A methionine on one of the target's strands was the most distinctive residue of this site, with several side chains of the starting binder gathered around it. The target was a small secreted protein from leotiomyceta, and the binder was an 80-residue helical minibinder. All structures and binding effects described here were computed, not measured.

Target sequence: MQPTHIVTALACFAGFSSAAKRKANEYKSGDCSGALNYGHHSDFLGDVTMDDSSNSVYLANTNVQSNWEFWDGKTRNGGSCGGVKLGLAPHMECNNLNDAYPGKRVRCVRFVD

Starting binder: NAVERVEKITRDFLKAFDKLLKENPGAFSPDKAKEIKEEALDHAKILEELVKEGKMTEQRLKEFKNFLKDQADPSGDFSF

Predicted starting complex, target first:
Amino acid sequence: MQPTHIVTALACFAGFSSAAKRKANEYKSGDCSGALNYGHHSDFLGDVTMDDSSNSVYLANTNVQSNWEFWDGKTRNGGSCGGVKLGLAPHMECNNLNDAYPGKRVRCVRFVD
Amino acid sequence: NAVERVEKITRDFLKAFDKLLKENPGAFSPDKAKEIKEEALDHAKILEELVKEGKMTEQRLKEFKNFLKDQADPSGDFSF
């Protein structure tokens, strides 16, 4: 009886959510320098469409197992990725939207865990 | 070592941000200020995991500082 309560208390720690939020910071520059163009910051980010005026994005992951995907298309009204999946973004790194995939522009990023 | 560099950047940010809050008491709500500090610590924790994987670079440290500046001041005028 008593040992079960200790195990139950430890299981309660497994229910703690990290405060880490998903982030996709867009910049007009190609190297994530200068003023932020658009900041996206939420536990619920899935697809984040890149504004046509943005030329780089800094993508913050919630842990080393989570990833952001790069996509070459976006929907206008749904805020969703479309077109072709180009690949996975490096963790916690600035990415040039026009140079990351030669001949392609990244138009949307998708969080996957 | 690279973990110490991440931790120093984080501490320097938190110190400079606390000074910003004291000098500008209406700049952020208490909840927003708390969120900014917590995100700095969480971001640092992920970067320390990347150090363990051999993936830390000087560019990532620079980008981490810029990320923290953007959290505290989207216009980019804040420095530490």

That methionine was Met92. The binder's second helix surrounded it with His43, Ile46, Leu47 and Leu50, while Glu35 and Glu39 paired with target Lys21 and Lys23. The third helix ran across target Tyr27, Tyr58, Glu93 and Cys94.

Per the model, the first design, E39D with Q59K, probably enhanced recognition of the target. Binder Glu39 had touched target Ala20, Lys21, Lys23 and His41, whereas the shorter aspartate kept only Lys23, salt bridge included. Gln59 had lacked a steady partner, but lysine formed a salt bridge with target Glu93 and a hydrogen bond to the Cys94 backbone. Those new bonds were a plausible source of the gain, though neither change was tested alone. This became the working design.

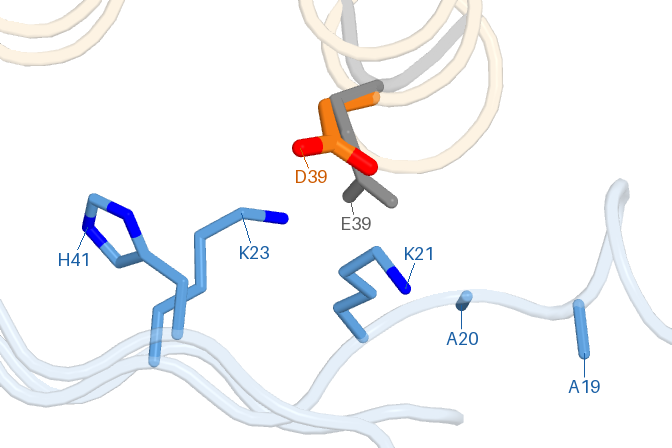
E39D beside target Lys21, Lys23 and His41, with the old side chain gray, the new one orange and target residues blue. Only one of the repeated predictions is pictured each time, with dashes for its possible hydrogen bonds; the description keeps to bonds found in a majority of the models.

Relative to the working design, D39F with L50V was predicted to bind far worse. No reliable binding arrangement emerged, leaving only the old contacts to reason from. Phenylalanine could not replace the aspartate's charge beside target Lys23, and valine may have been too short to cover target Val64, His91 and Met92 as leucine had.

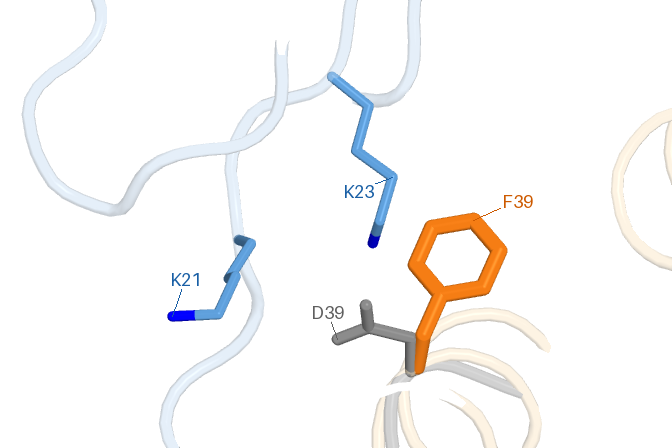
D39F near target Lys21 and Lys23.

With D42W and I46N, predicted binding deteriorated sharply, and the binder could not be placed with confidence. Asp42 had rested against target Ala20, and Ile46 against Thr62, Asn63 and Met92. Tryptophan may have crowded the first spot, or a polar asparagine may have suited the methionine poorly.

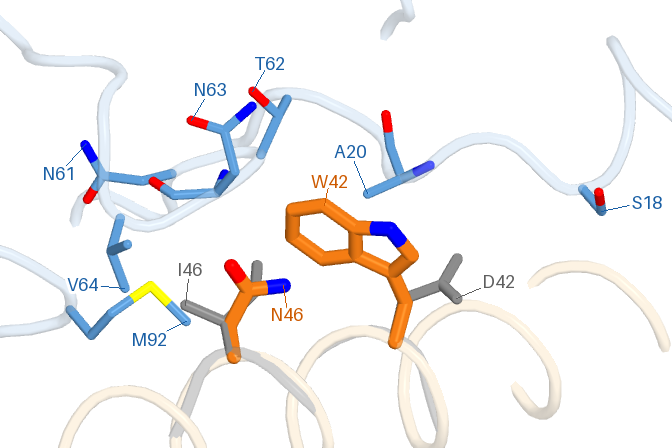
D42W and I46N with target Ala20, Thr62, Asn63 and Met92.

The model suggested that D42I with I46M impaired recognition. Binder Ile42 still met target Ala20, and Met46 kept the isoleucine's partners while adding target Asn61, so the contacts did not explain the decline.

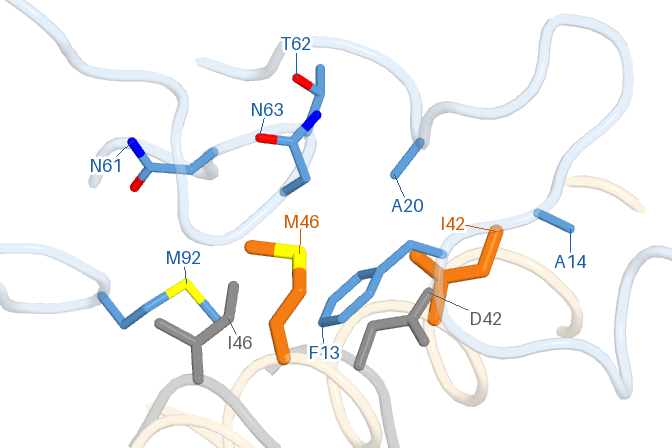
I46M and D42I beside target Ala20, Asn61, Thr62, Asn63 and Met92.

Against the working design, D39E with L50W was expected to bind much more weakly, with no dependable picture of the complex. Glutamate at binder position 39 had been compatible with the starting interface, so suspicion fell more on tryptophan, possibly too bulky for the leucine's place against target Val64, His91 and Met92.

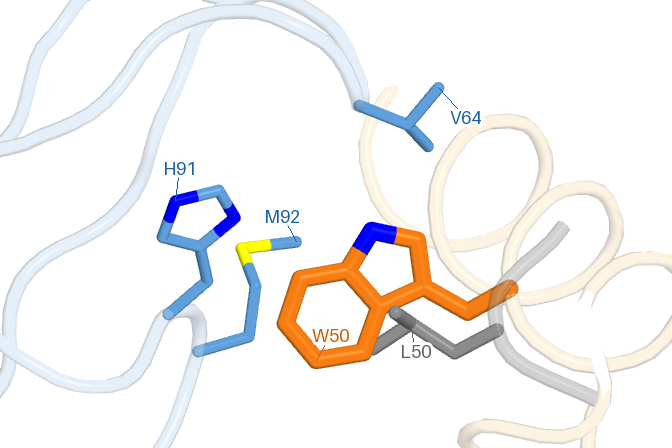
L50W with target Val64, His91 and Met92.

For E35R with L50F, computed binding fell steeply, and the binder's position was again uncertain. Arginine put a positive charge where Glu35 had touched target Lys21, inviting repulsion, while phenylalanine brought a rigid ring to the Met92 patch. Either could have been responsible.

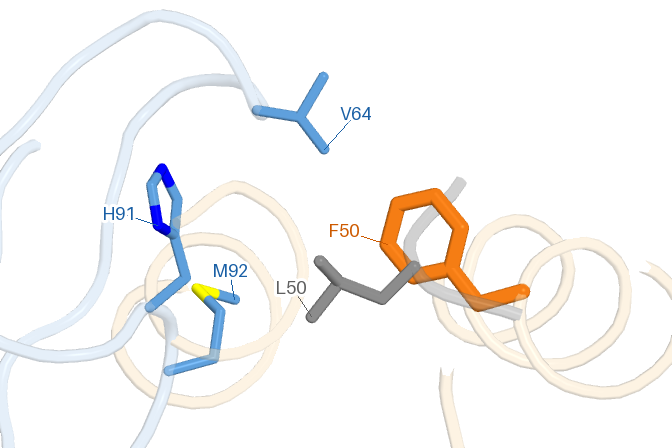
L50F with target Val64, His91 and Met92.

Per the model, D42L with I46M probably weakened recognition. Binder Leu42 reached beyond target Ala20 to Ser18 and Ala19, and Met46 again added target Asn61, so wider contact was no guarantee of improvement. Both I46M designs also removed Asp42, which left it unclear whether the flexible methionine or the missing aspartate was the cost.

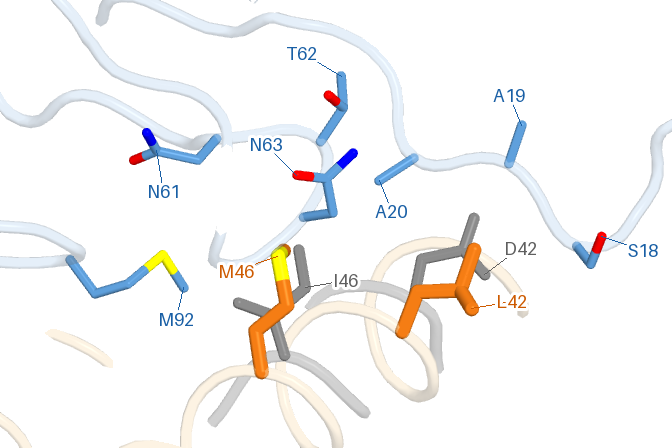
I46M and D42L near target Ser18, Ala19, Ala20, Asn61 and Met92.

Compared with the working design, D39E with K59L was predicted to bind worse. Glu39 hydrogen-bonded to target His41 in place of the Lys23 salt bridge, and binder Gln71 lost its own bond to His41. Leu59 gave up the lysine's links to target Glu93 and Cys94. Losing charge pairs on both helices was the likely reason.

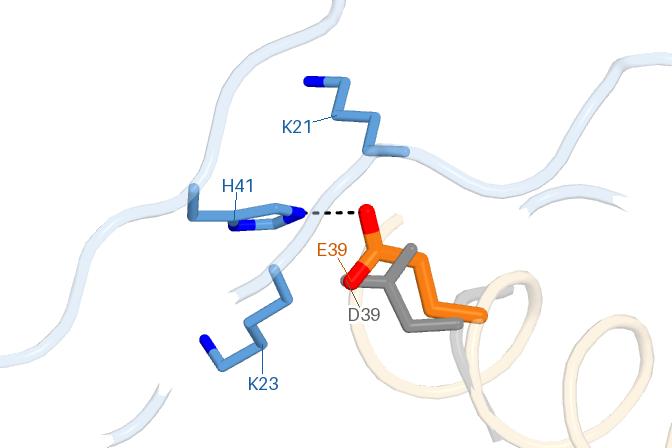
D39E among target Lys21, Lys23 and His41.

With K34T and F67H, modelled binding deteriorated. Binder position 34 had no steady contact before or after. His67 stayed against target Lys23 and Tyr58 and even hydrogen-bonded to the lysine, but the binder shifted, parting its Glu35 from target Lys21 and its Gln71 from His41. The nonpolar phenylalanine ring may have suited this surface better.

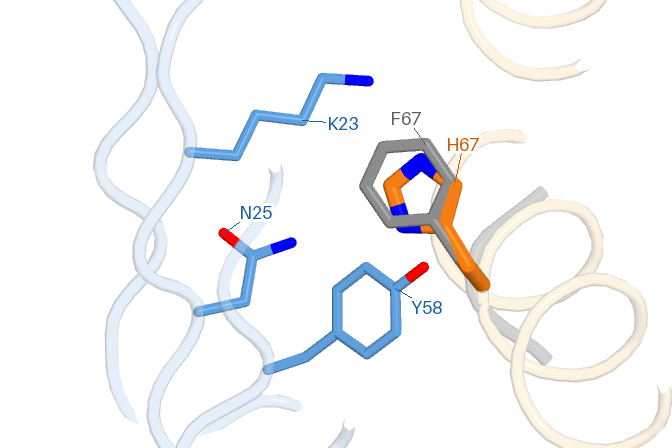
F67H beside target Lys23, Asn25 and Tyr58.

According to the model, R60Q with N66I probably left recognition about the same. Gln60 kept the hydrogen bond to the target's His91 backbone and exchanged the Glu93 salt bridge for a hydrogen bond, apparently a fair substitute. Ile66 only grazed target Tyr27 and Cys32, and binder Leu50 slipped off Met92. Neither change was carried forward.

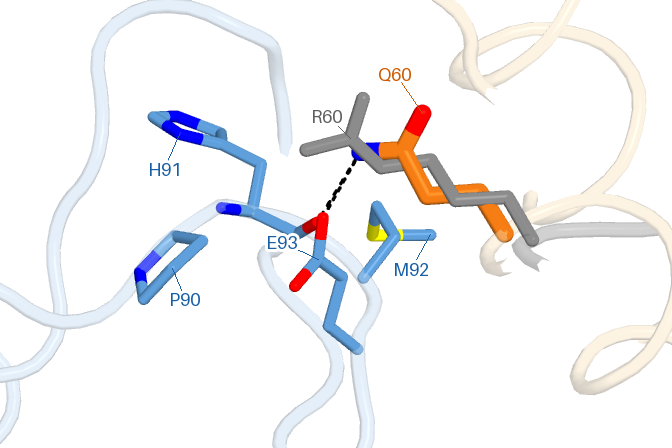
R60Q next to target His91, Met92 and Glu93.

Relative to the working design, E38H with K59L was computed to bind far worse, without a trustworthy placement. Leucine again could not make the lysine's bonds to target Glu93 and Cys94. The earlier K59L design had suffered less, so E38H may have contributed, although Glu38 had merely brushed target Ser18.

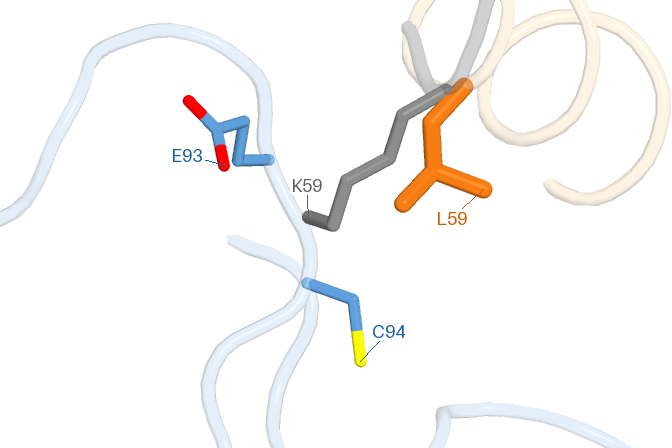
K59L with target Glu93 and Cys94.

For D39G with R60E, predicted binding dropped heavily, and the complex was left unresolved. Glycine removed the carboxylate that had paired with target Lys23 and may have loosened the helix. Glutamate placed a negative charge where arginine had paired with target Glu93, presumably a harsher exchange than the neutral glutamine.

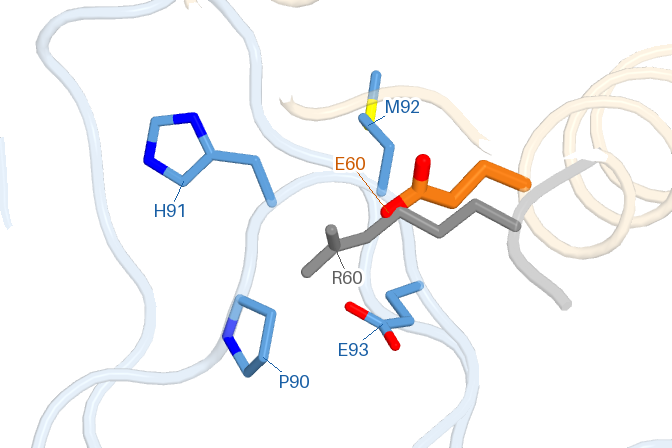
R60E next to target His91, Met92 and Glu93.

Per the model, P30E with E63S probably enhanced recognition. Binder position 30 made no steady contact either way. Ser63 still lay against target Tyr58 and Glu93 and kept the hydrogen bond to the Cys94 backbone, though it no longer packed against that residue. The binder shifted, settling Lys59 against target Glu93 while Glu35 left target Lys21 and Gln71 left His41. A smaller side chain may have let the helix seat better, but P30E could also have helped. Both entered the working design.

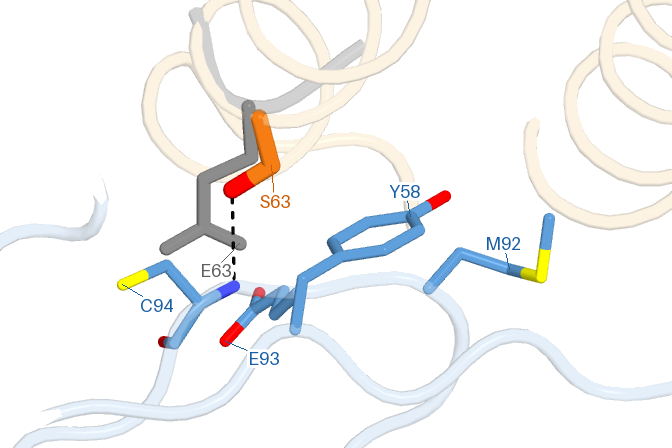
E63S among target Tyr58, Met92, Glu93 and Cys94.

Against this updated design, E38Q with F67S was expected to bind far worse, and no convincing complex formed in the prediction. Glu38 had no steady partner, so the likelier cause was removal of the ring that had covered target Lys23 and Tyr58.

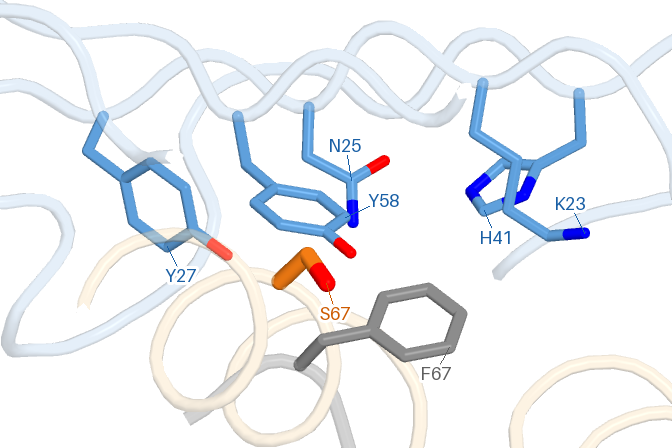
F67S near target Lys23, Tyr27 and Tyr58.

With H43W and I46L, computed binding declined. Trp43 kept target Met92 and reached Ala20 and Ala60, but lost the histidine's hydrogen bond and packing with Tyr58. Leu46 traded target Thr62 for Asn61 and Val64. The binder moved, and its Asp39 lost the salt bridge to Lys23, perhaps because the larger ring displaced the helix.

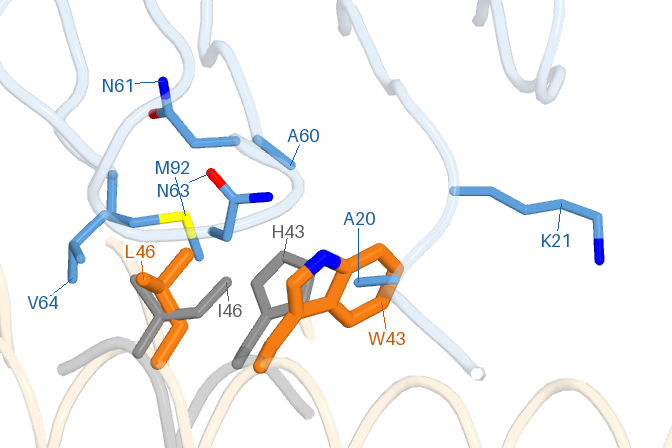
H43W and I46L with target Ala20, Ala60, Asn61, Val64 and Met92.

The model indicated that E48L with D70S greatly enhanced recognition. Ser70 hydrogen-bonded to and rested on target Tyr27 just as aspartate had, and position 48 had no steady contact in either form. The binder shifted, however, and its Asn66 now bonded to the target's Asp31 backbone and lay against Cys32. Shedding a negative charge may have eased the approach to that loop, or Leu48 may have steadied the binder itself. Both changes were kept.

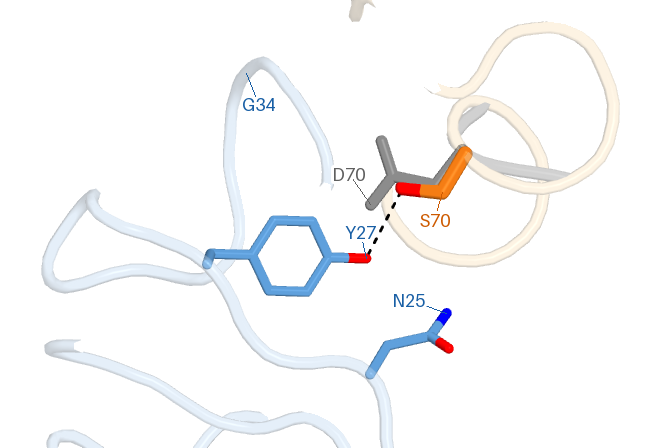
D70S beside target Asn25, Tyr27 and Gly34.

That design was the best of the series, carrying P30E, E39D, E48L, Q59K, E63S and D70S. It was predicted to bind far better than the start, with a confidently modelled interface.

Final binder: NAVERVEKITRDFLKAFDKLLKENPGAFSEDKAKEIKEDALDHAKILLELVKEGKMTEKRLKSFKNFLKSQADPSGDFSF

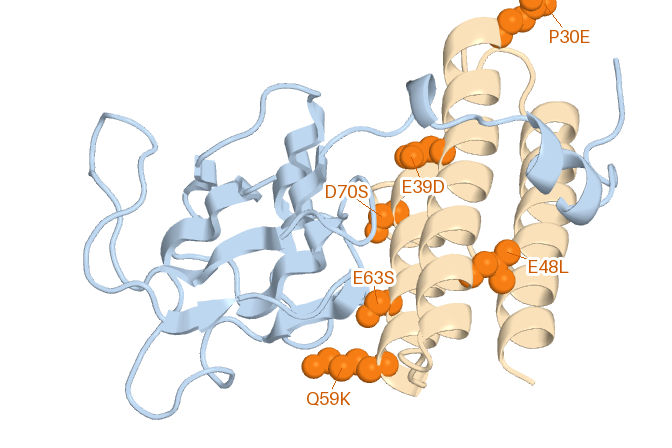
The whole final complex, with the target pale blue, the binder pale orange and side chains that differ from the start as orange spheres.

Overall, the predictions favored a binder that surrounded target Met92 with medium-sized aliphatic side chains at Ile46, Leu47 and Leu50, and met target Tyr58 with a hydrogen-bonding His43 and a nonpolar Phe67. Around that core they favored matched charges: binder Glu35 and Asp39 facing target Lys21 and Lys23, and Lys59 and Arg60 facing Glu93, with glutamine apparently tolerated at 60. On the third helix, the best design used small hydrogen-bonding serines at 63 and 70, with Asn66 reaching the target's loop backbone.

Because changes came in pairs, the cautions were inferences. The predictions went against designs that resized Leu50, enlarged His43, replaced Ile46 while making position 42 hydrophobic, put a polar residue at 67, stripped the charge from 39 or 59, or reversed it at 35 or 60.